Eighteen mutants might be an arbitrary sample of a protein's possibilities, so each one here is read as a comparison with its parent

An arginine sits in a loop near the start of the target, just after an aspartate, an alanine and a leucine, so that both charges and a nonpolar patch lie side by side. The target is prophage Lp3 protein 19, a head-to-tail joining protein from Limosilactobacillus, and its partner is a minibinder of 94 residues. All structures and binding outcomes here are computed predictions, not measurements.

Target sequence: MEDSNLPEISVDTIKDALRIDGNDDDTLIKGYIDTAKEYVANAVIDGPASEPLTSSRKYRLAVIILVQFWYSNRATDMKQTPYQVRSLIQQLRGKFWQ

Starting binder: SDNVFAVRAYYDEKKGDIKVEALSKNFDKLPEKIRNEIRLKAVAATYAKVYPEPDEEEEDQAFINQVIEDLKKRFGSVELEVVSDKEVRIIAER

Predicted complex (target, then binder):
């Protein structure tokens, strides 16, 4: 718990959280992960995903929540980023923006 | 009863990450979008407990409270139980 080394965000990370069996959506999920990483980084530091932001626990959580949200709503026209992600982005901006 | 839906989210030491498990049989009967929302909320709350940031305790608690309020938009009552520093349970009732 004191160690800040977080596991990488992988397709398996998302599949475990959503209880997805099988591999049919692996490519889609990978795309969401890559997109969410850059979306959150751009919102927080107006730039690419890079250290020290990417080692932050709250950055990792924001990416995971966003991917889960996009995946869960992939068959709908859902546009609004979840409050929890927006809250994390604001907190991260307070710490890492520059 | 059929109106209670429960999940646990916990730190799995083997995977080094948070996992989610249904605690009630009727959870699988919820629409997929609602199931995923509950899982997402449970993961988020567990992260706040498993990976606390120093000097951000009030912000972490506010984040958890918002998770509960979001779920209350869909359920008559929602309880979040912190079982340990590695496990959270969400119990929602229609």
């Amino acid at each position: 718990m004191e160690d800040s080394n977080l596991p990488e965000i992988s397709v398996d990370t998302i599949k475990d959280a959503l209880r997805i069996d099988g591999n049919d959506d692996d490519t889609l999920i990978k795309g969401y992960i890559d997109t969410a990483k850059e979306y959150v980084a751009n919102a927080v530091i107006d730039g690419p995903a890079s250290e020290p932001l990417t080692s932050s626990r709250k950055y990792r959580l924001a990416v995971i929540i966003l991917v889960q949200f996009w995946y869960s709503n992939r068959a709908t026209d859902m546009k609004q980023t979840p409050y929890q992600v927006r809250s994390l982005i604001q907190q991260l901006r307070g710490k890492f923006w520059q | 009863s059929d109106n209670v839906f429960a999940v646990r989210a916990y730190y799995d030491e083997k995977k080094g990450d948070i996992k989610v498990e249904a605690l009630s049989k009727n959870f699988d009967k919820l629409p997929e979008k609602i199931r995923n929302e509950i899982r997402l909320k449970a993961v988020a709350a567990t992260y706040a407990k498993v990976y606390p940031e120093p000097d951000e305790e009030e912000e972490d608690q506010a984040f958890i409270n918002q998770v509960i309020e979001d779920l209350k938009k869909r359920f008559g009552s929602v309880e979040l139980e912190v079982v340990s520093d590695k496990e959270v349970r969400i119990i929602a009732e229609r």

Each mutant is built on the best design so far, called the template, and compared with it.

The first mutant combines V20T, in the binder's second strand, with V50P, in a loop. The starting binder has no reliable placement on the target, so neither valine has contacts to describe. With these mutations, the binder may well bind more avidly, the prediction suggests. T20 makes a hydrogen bond to the backbone of target A17, while P50 has no lasting contact. The new hydroxyl is a plausible cause, though the mutations arrive together. Both go into the template.

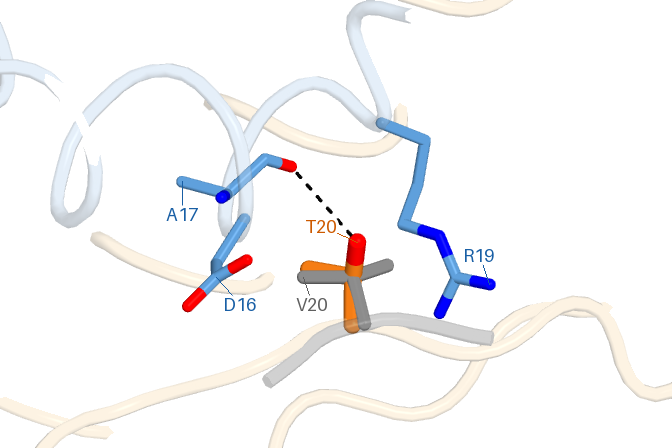
V20T near target D16, A17 and R19, with the old side chain in gray, the new one in orange and target residues in blue. The close-ups each come from a single predicted structure, whose polar contacts are dashed; the description keeps to bonds found in a majority of the models.

R39F changes an arginine in the binder's first helix that rests against target L18 and R19, despite sharing R19's charge. According to the structural model, it decreases binding. The mutant cannot be placed with confidence. Removing a repulsion sounds helpful, but a rigid ring may fit this partly polar spot less well than a flexible arginine.

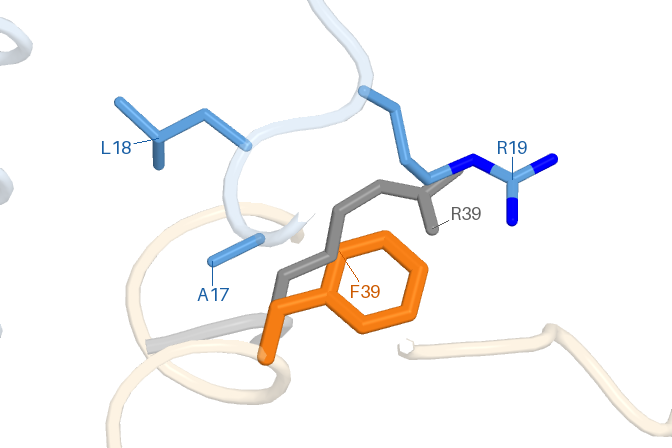
R39F beside target A17, L18 and R19.

One turn along, V43D replaces a valine that grazes target A17, L61 and Q68. Here the mutation is predicted to lower binding sharply, and no dependable complex forms in the model. Aspartate would probably have to shed water beside alanine and leucine, with no positive partner to compensate.

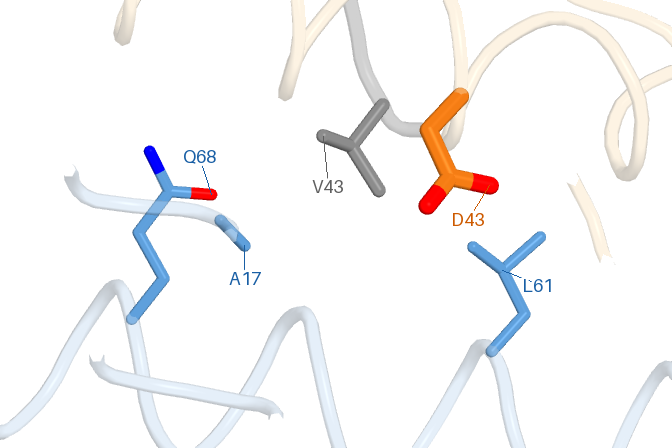
V43D among target A17, L61 and Q68.

The next mutant pairs T20V with D70E. T20 bonds to the backbone of target A17, and D70, in the second helix, lightly contacts target Q84. With this pair, the binder is expected to bind far less avidly. Its placement becomes uncertain. Valine resembles threonine in shape but lacks the hydroxyl, which could explain the loss, although the longer acid at 70 may share the blame.

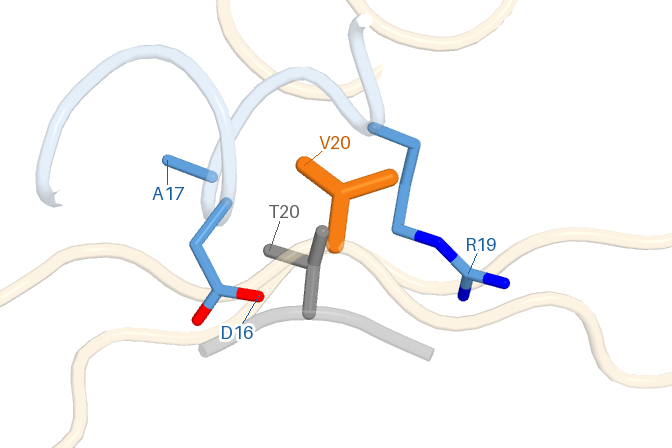
T20V with target D16, A17 and R19.

A44S adds a hydroxyl to a first-helix alanine that sits against target I65 and Q84. According to the structural model, it leaves binding about the same. Serine meets the same residues more lightly and is presumably small enough to be tolerated. The template keeps alanine.

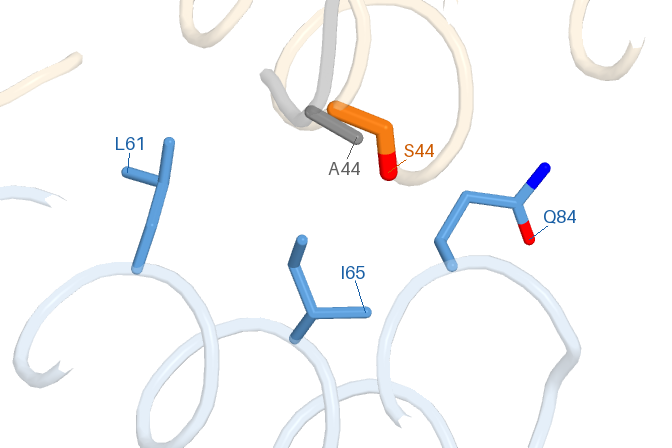
A44S near target L61, I65 and Q84.

E56R reverses the charge of a binder loop residue that forms a salt bridge with target K58. Here the mutation keeps predicted binding roughly steady, even though it brings positive charges together. Perhaps the loop is mobile and wet enough to soften both attraction and repulsion. E56 stays.

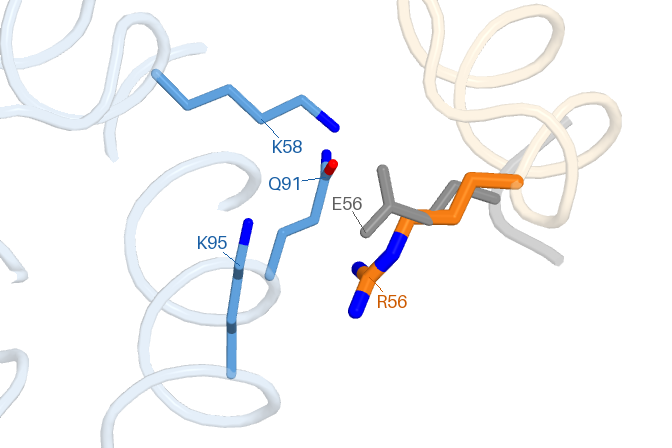
E56R with target K58, Q91 and K95.

A48L enlarges a first-helix alanine that only just reaches target L61. With A48L, the binder is predicted to bind far more avidly. Leucine lies against target K58 and L61, probably filling space that alanine leaves empty, and the whole binder shifts. Binder T20 gains a backbone-to-backbone hydrogen bond with target D16 and nestles against A17, while binder E32 pairs with target R74. In exchange, binder L40, K41 and A44 lose interactions with target F69, Q84 and I65, respectively. This mutant becomes the template.

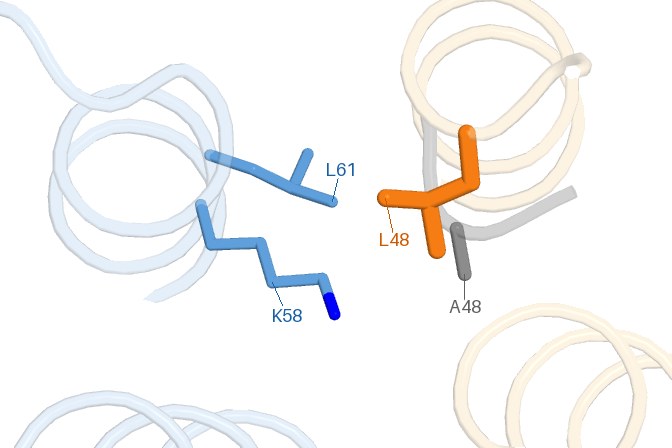
A48L beside target K58 and L61.

T20V now comes with K41S. In this template, T20 bonds with target D16, A17 and R19, while K41, in the first helix, brushes target Q84. According to the structural model, the pair decreases binding. V20 keeps only faint contact and S41 has nothing steady. Binder R39 gains a hydrogen bond to the backbone of target L18, but binder K19, E32 and D70 lose links to target D16, R74 and Q84. The missing threonine hydroxyl is again a suspect, and again it is not tested alone.

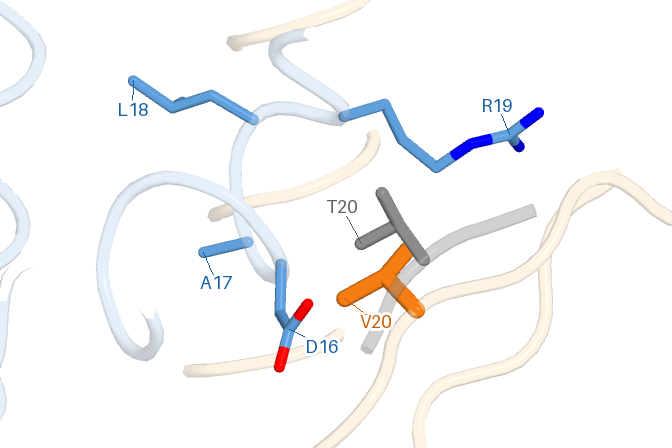
T20V alongside target D16, A17, L18 and R19.

E21I swaps a second-strand glutamate at the edge of target R19 for a nonpolar residue. Here the mutation greatly lowers predicted binding. Isoleucine finds no steady partner, binder T20 loses its backbone bond to R19, and binder K15 loses its salt bridge to target D16. The glutamate's charge may help hold the strand near R19 even with little direct contact.

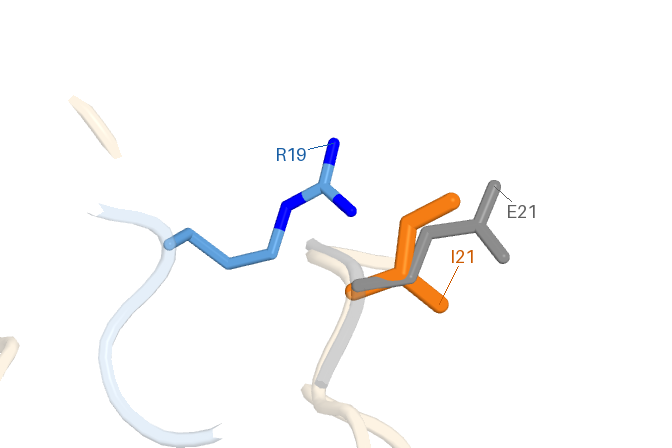
E21I near target R19.

K15H and K19S together replace two binder lysines. K15, in a loop, forms salt bridges with target D12 and D16, while K19, in the second strand, leans on target D16 near R19. With both mutations, the binder may well bind far less avidly, as the model finds no convincing arrangement. Losing positive charge beside the aspartates is a likely reason, though the two effects cannot be separated.

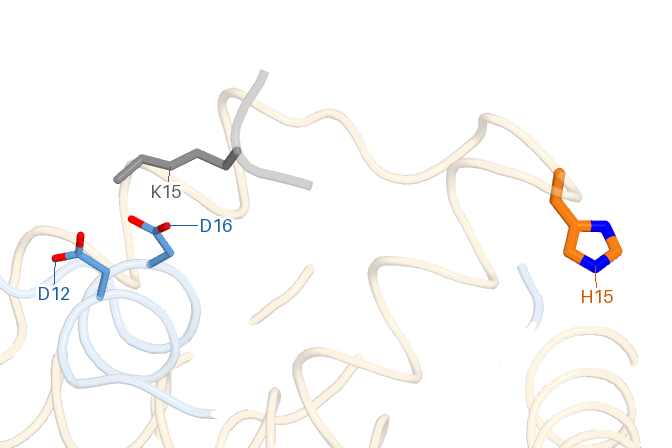
K15H with target D12 and D16, the mutant laid onto the template's pose.

T20E puts an acid where threonine bonds with target D16, A17 and R19. According to the structural model, it decreases binding severely, leaving no trustworthy placement. Although R19 offers an opposite charge, glutamate is longer than threonine and cannot donate a hydrogen bond as a hydroxyl does, so it probably suits this close approach to the backbone poorly.

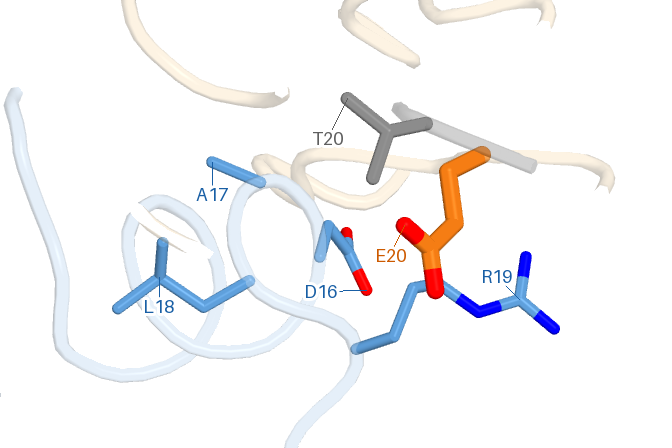
T20E with target D16, A17, L18 and R19, the mutant laid onto the template's pose.

F63K changes a second-helix phenylalanine that lies against target Q84 and L88. Here the mutation is computed to lower binding steeply, and the binder has no well-defined position. The ring likely covers nonpolar surface around L88, a job for which a slender, charged lysine is ill equipped.

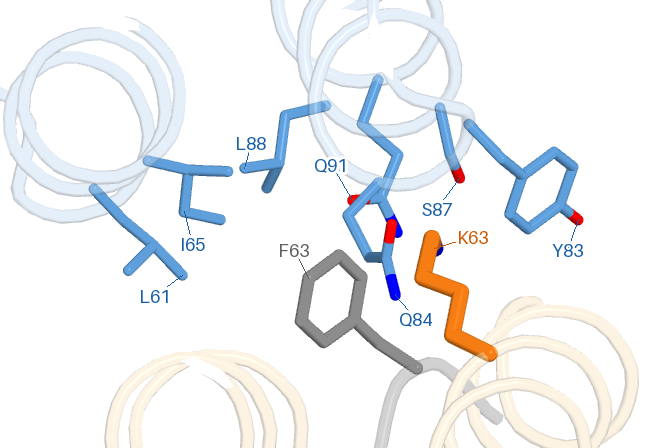
F63K among target L61, I65, Y83, Q84, S87, L88 and Q91.

D17L replaces a second-strand aspartate that touches target P7, hydrogen bonds to T13 and forms a salt bridge with R60. With D17L, the binder is expected to bind much less avidly. Leucine merely skims T13. Binder T20 also loses its backbone pairing with target D16 and its close fit to A17, and binder E32 parts from target R74. The aspartate's polar bonds seem to help position more than its own strand.

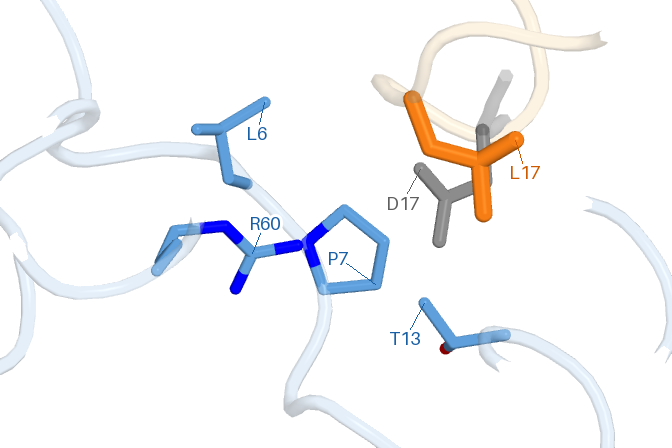
D17L near target L6, P7, T13 and R60.

K19D reverses the charge of the binder lysine lying against target D16 and close to target R19. According to the structural model, it strongly decreases binding. No reliable complex emerges. An aspartate could in principle attract R19, but repulsion from D16 and the loss of lysine's long chain may count for more.

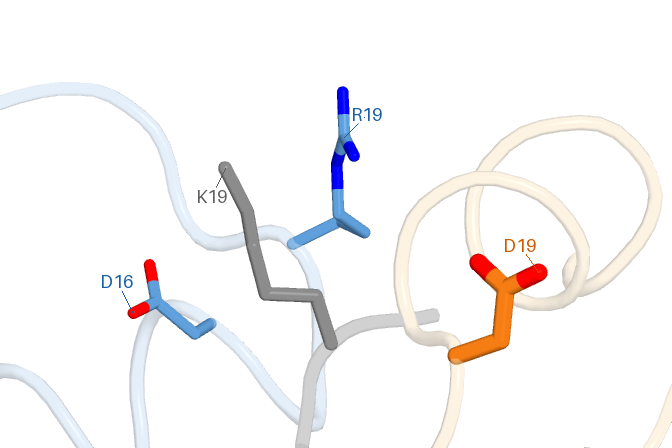
K19D with target D16 and R19, the mutant laid onto the template's pose.

Next, A44E is paired with E56D. A44 now sits against target L61, and E56 forms salt bridges with target K58 and K95. Here the pair lowers modelled binding by a wide margin. E44 only grazes target Q84, D56 holds no steady contact, and binder N36 and Q66 lose their fit against target Q68 and Y83. Since the earlier template tolerates E56R, suspicion falls on the bulk and charge at 44, but the binder has shifted since then and either mutation could matter.

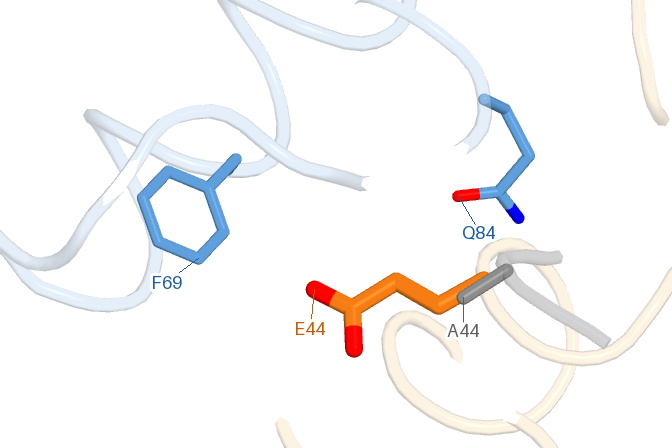
A44E with target F69 and Q84, the old binder laid onto the new pose.

V67M lengthens a second-helix valine that has no consistent contact with the target. With V67M, the binder may well bind more avidly, going by the prediction. Methionine makes glancing contact with target Y83, and binder Y11, in the first strand, now meets target M1. These small changes do not clearly explain the gain. M67 joins the template.

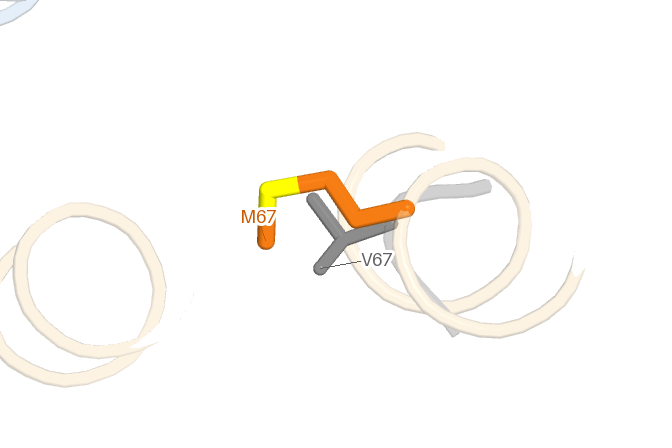
V67M, with no target residue close enough to be drawn.

N36V replaces a first-helix asparagine that rests on target L18 and Q68 and hydrogen bonds to S72. According to the structural model, it decreases binding. Valine keeps L18 and Q68, and binder L40 now reaches L18 too, but the S72 bond is gone. Binder E32 loses its salt bridge to target R74, and binder K33 no longer rests on target N73. The amide probably steadies this end of the helix.

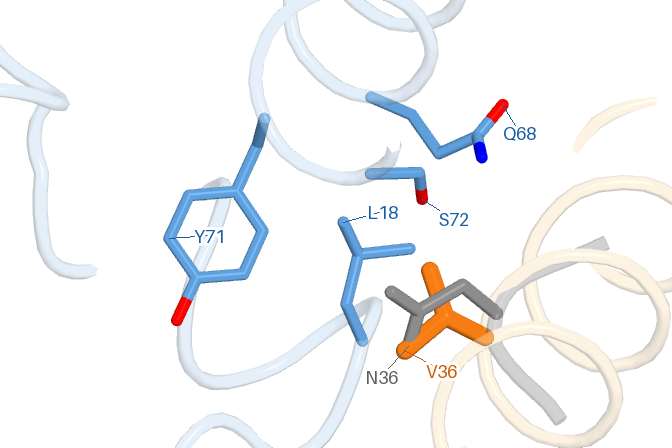
N36V among target L18, Q68, Y71 and S72.

R39K keeps the positive charge of the binder arginine that lies along target L18 and R19. Here the mutation is predicted to lower binding greatly. Lysine turns to target A17 and the backbone of D16, still near R19, while binder K15 loses its salt bridges to target D12 and D16 and binder Y11 leaves target M1. Taken with R39F, this suggests that the site suits arginine's reach and flat, charged tip, which neither a ring nor a simple charge replaces.

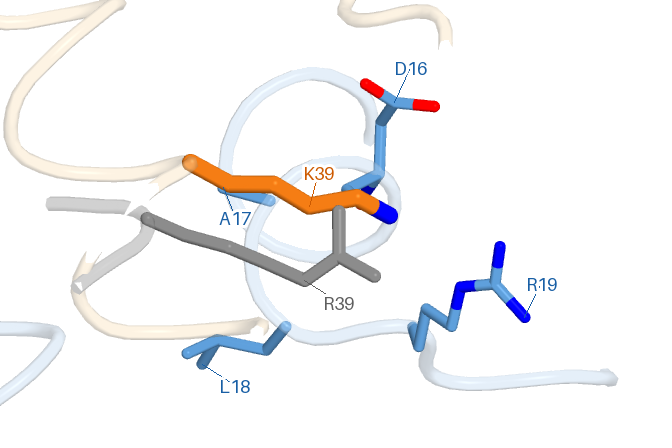
R39K beside target D16, A17, L18 and R19.

The best design overall carries V20T, A48L, V50P and V67M. It has a confidently modelled interface and is predicted to bind far better than the start.

Final binder: SDNVFAVRAYYDEKKGDIKTEALSKNFDKLPEKIRNEIRLKAVAATYLKPYPEPDEEEEDQAFINQMIEDLKKRFGSVELEVVSDKEVRIIAER

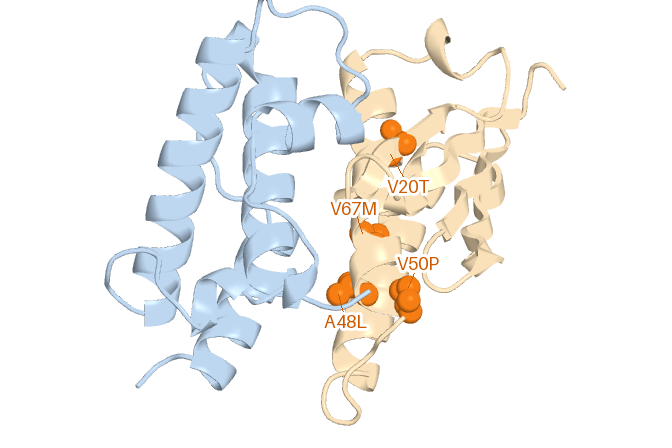
The whole final complex, with the target in pale blue, the binder in pale orange and side chains that differ from the start as orange spheres.

The predictions favor a binder that meets the target's stretch from D12 to R19 with well-matched polar groups. That means threonine at binder position 20 for the target backbone, aspartate at 17 for target T13 and R60, lysines at 15 and 19 for the target's aspartates, and glutamate at 21 near target R19. From the first helix, they favor arginine at 39 along target L18 and R19, and asparagine at 36 for target S72.

Around target L61 and L88, the preference turns nonpolar: valine at binder position 43, a small residue at 44, leucine at 48 and phenylalanine at 63. Methionine at 67 is favored for less clear reasons. Binder L40 and Y47 also make broad contact in the final model, though neither is varied.

The changes to avoid, on these predictions, are putting charge into the nonpolar patch, placing an acid beside target D16, and trading hydrogen-bonding side chains for greasy ones of similar size. Charge pairing alone is an unreliable guide: the salt bridge at binder position 56 looks dispensable in the template where it is tested alone, while arginine at 39 is preferred even with a target arginine next door.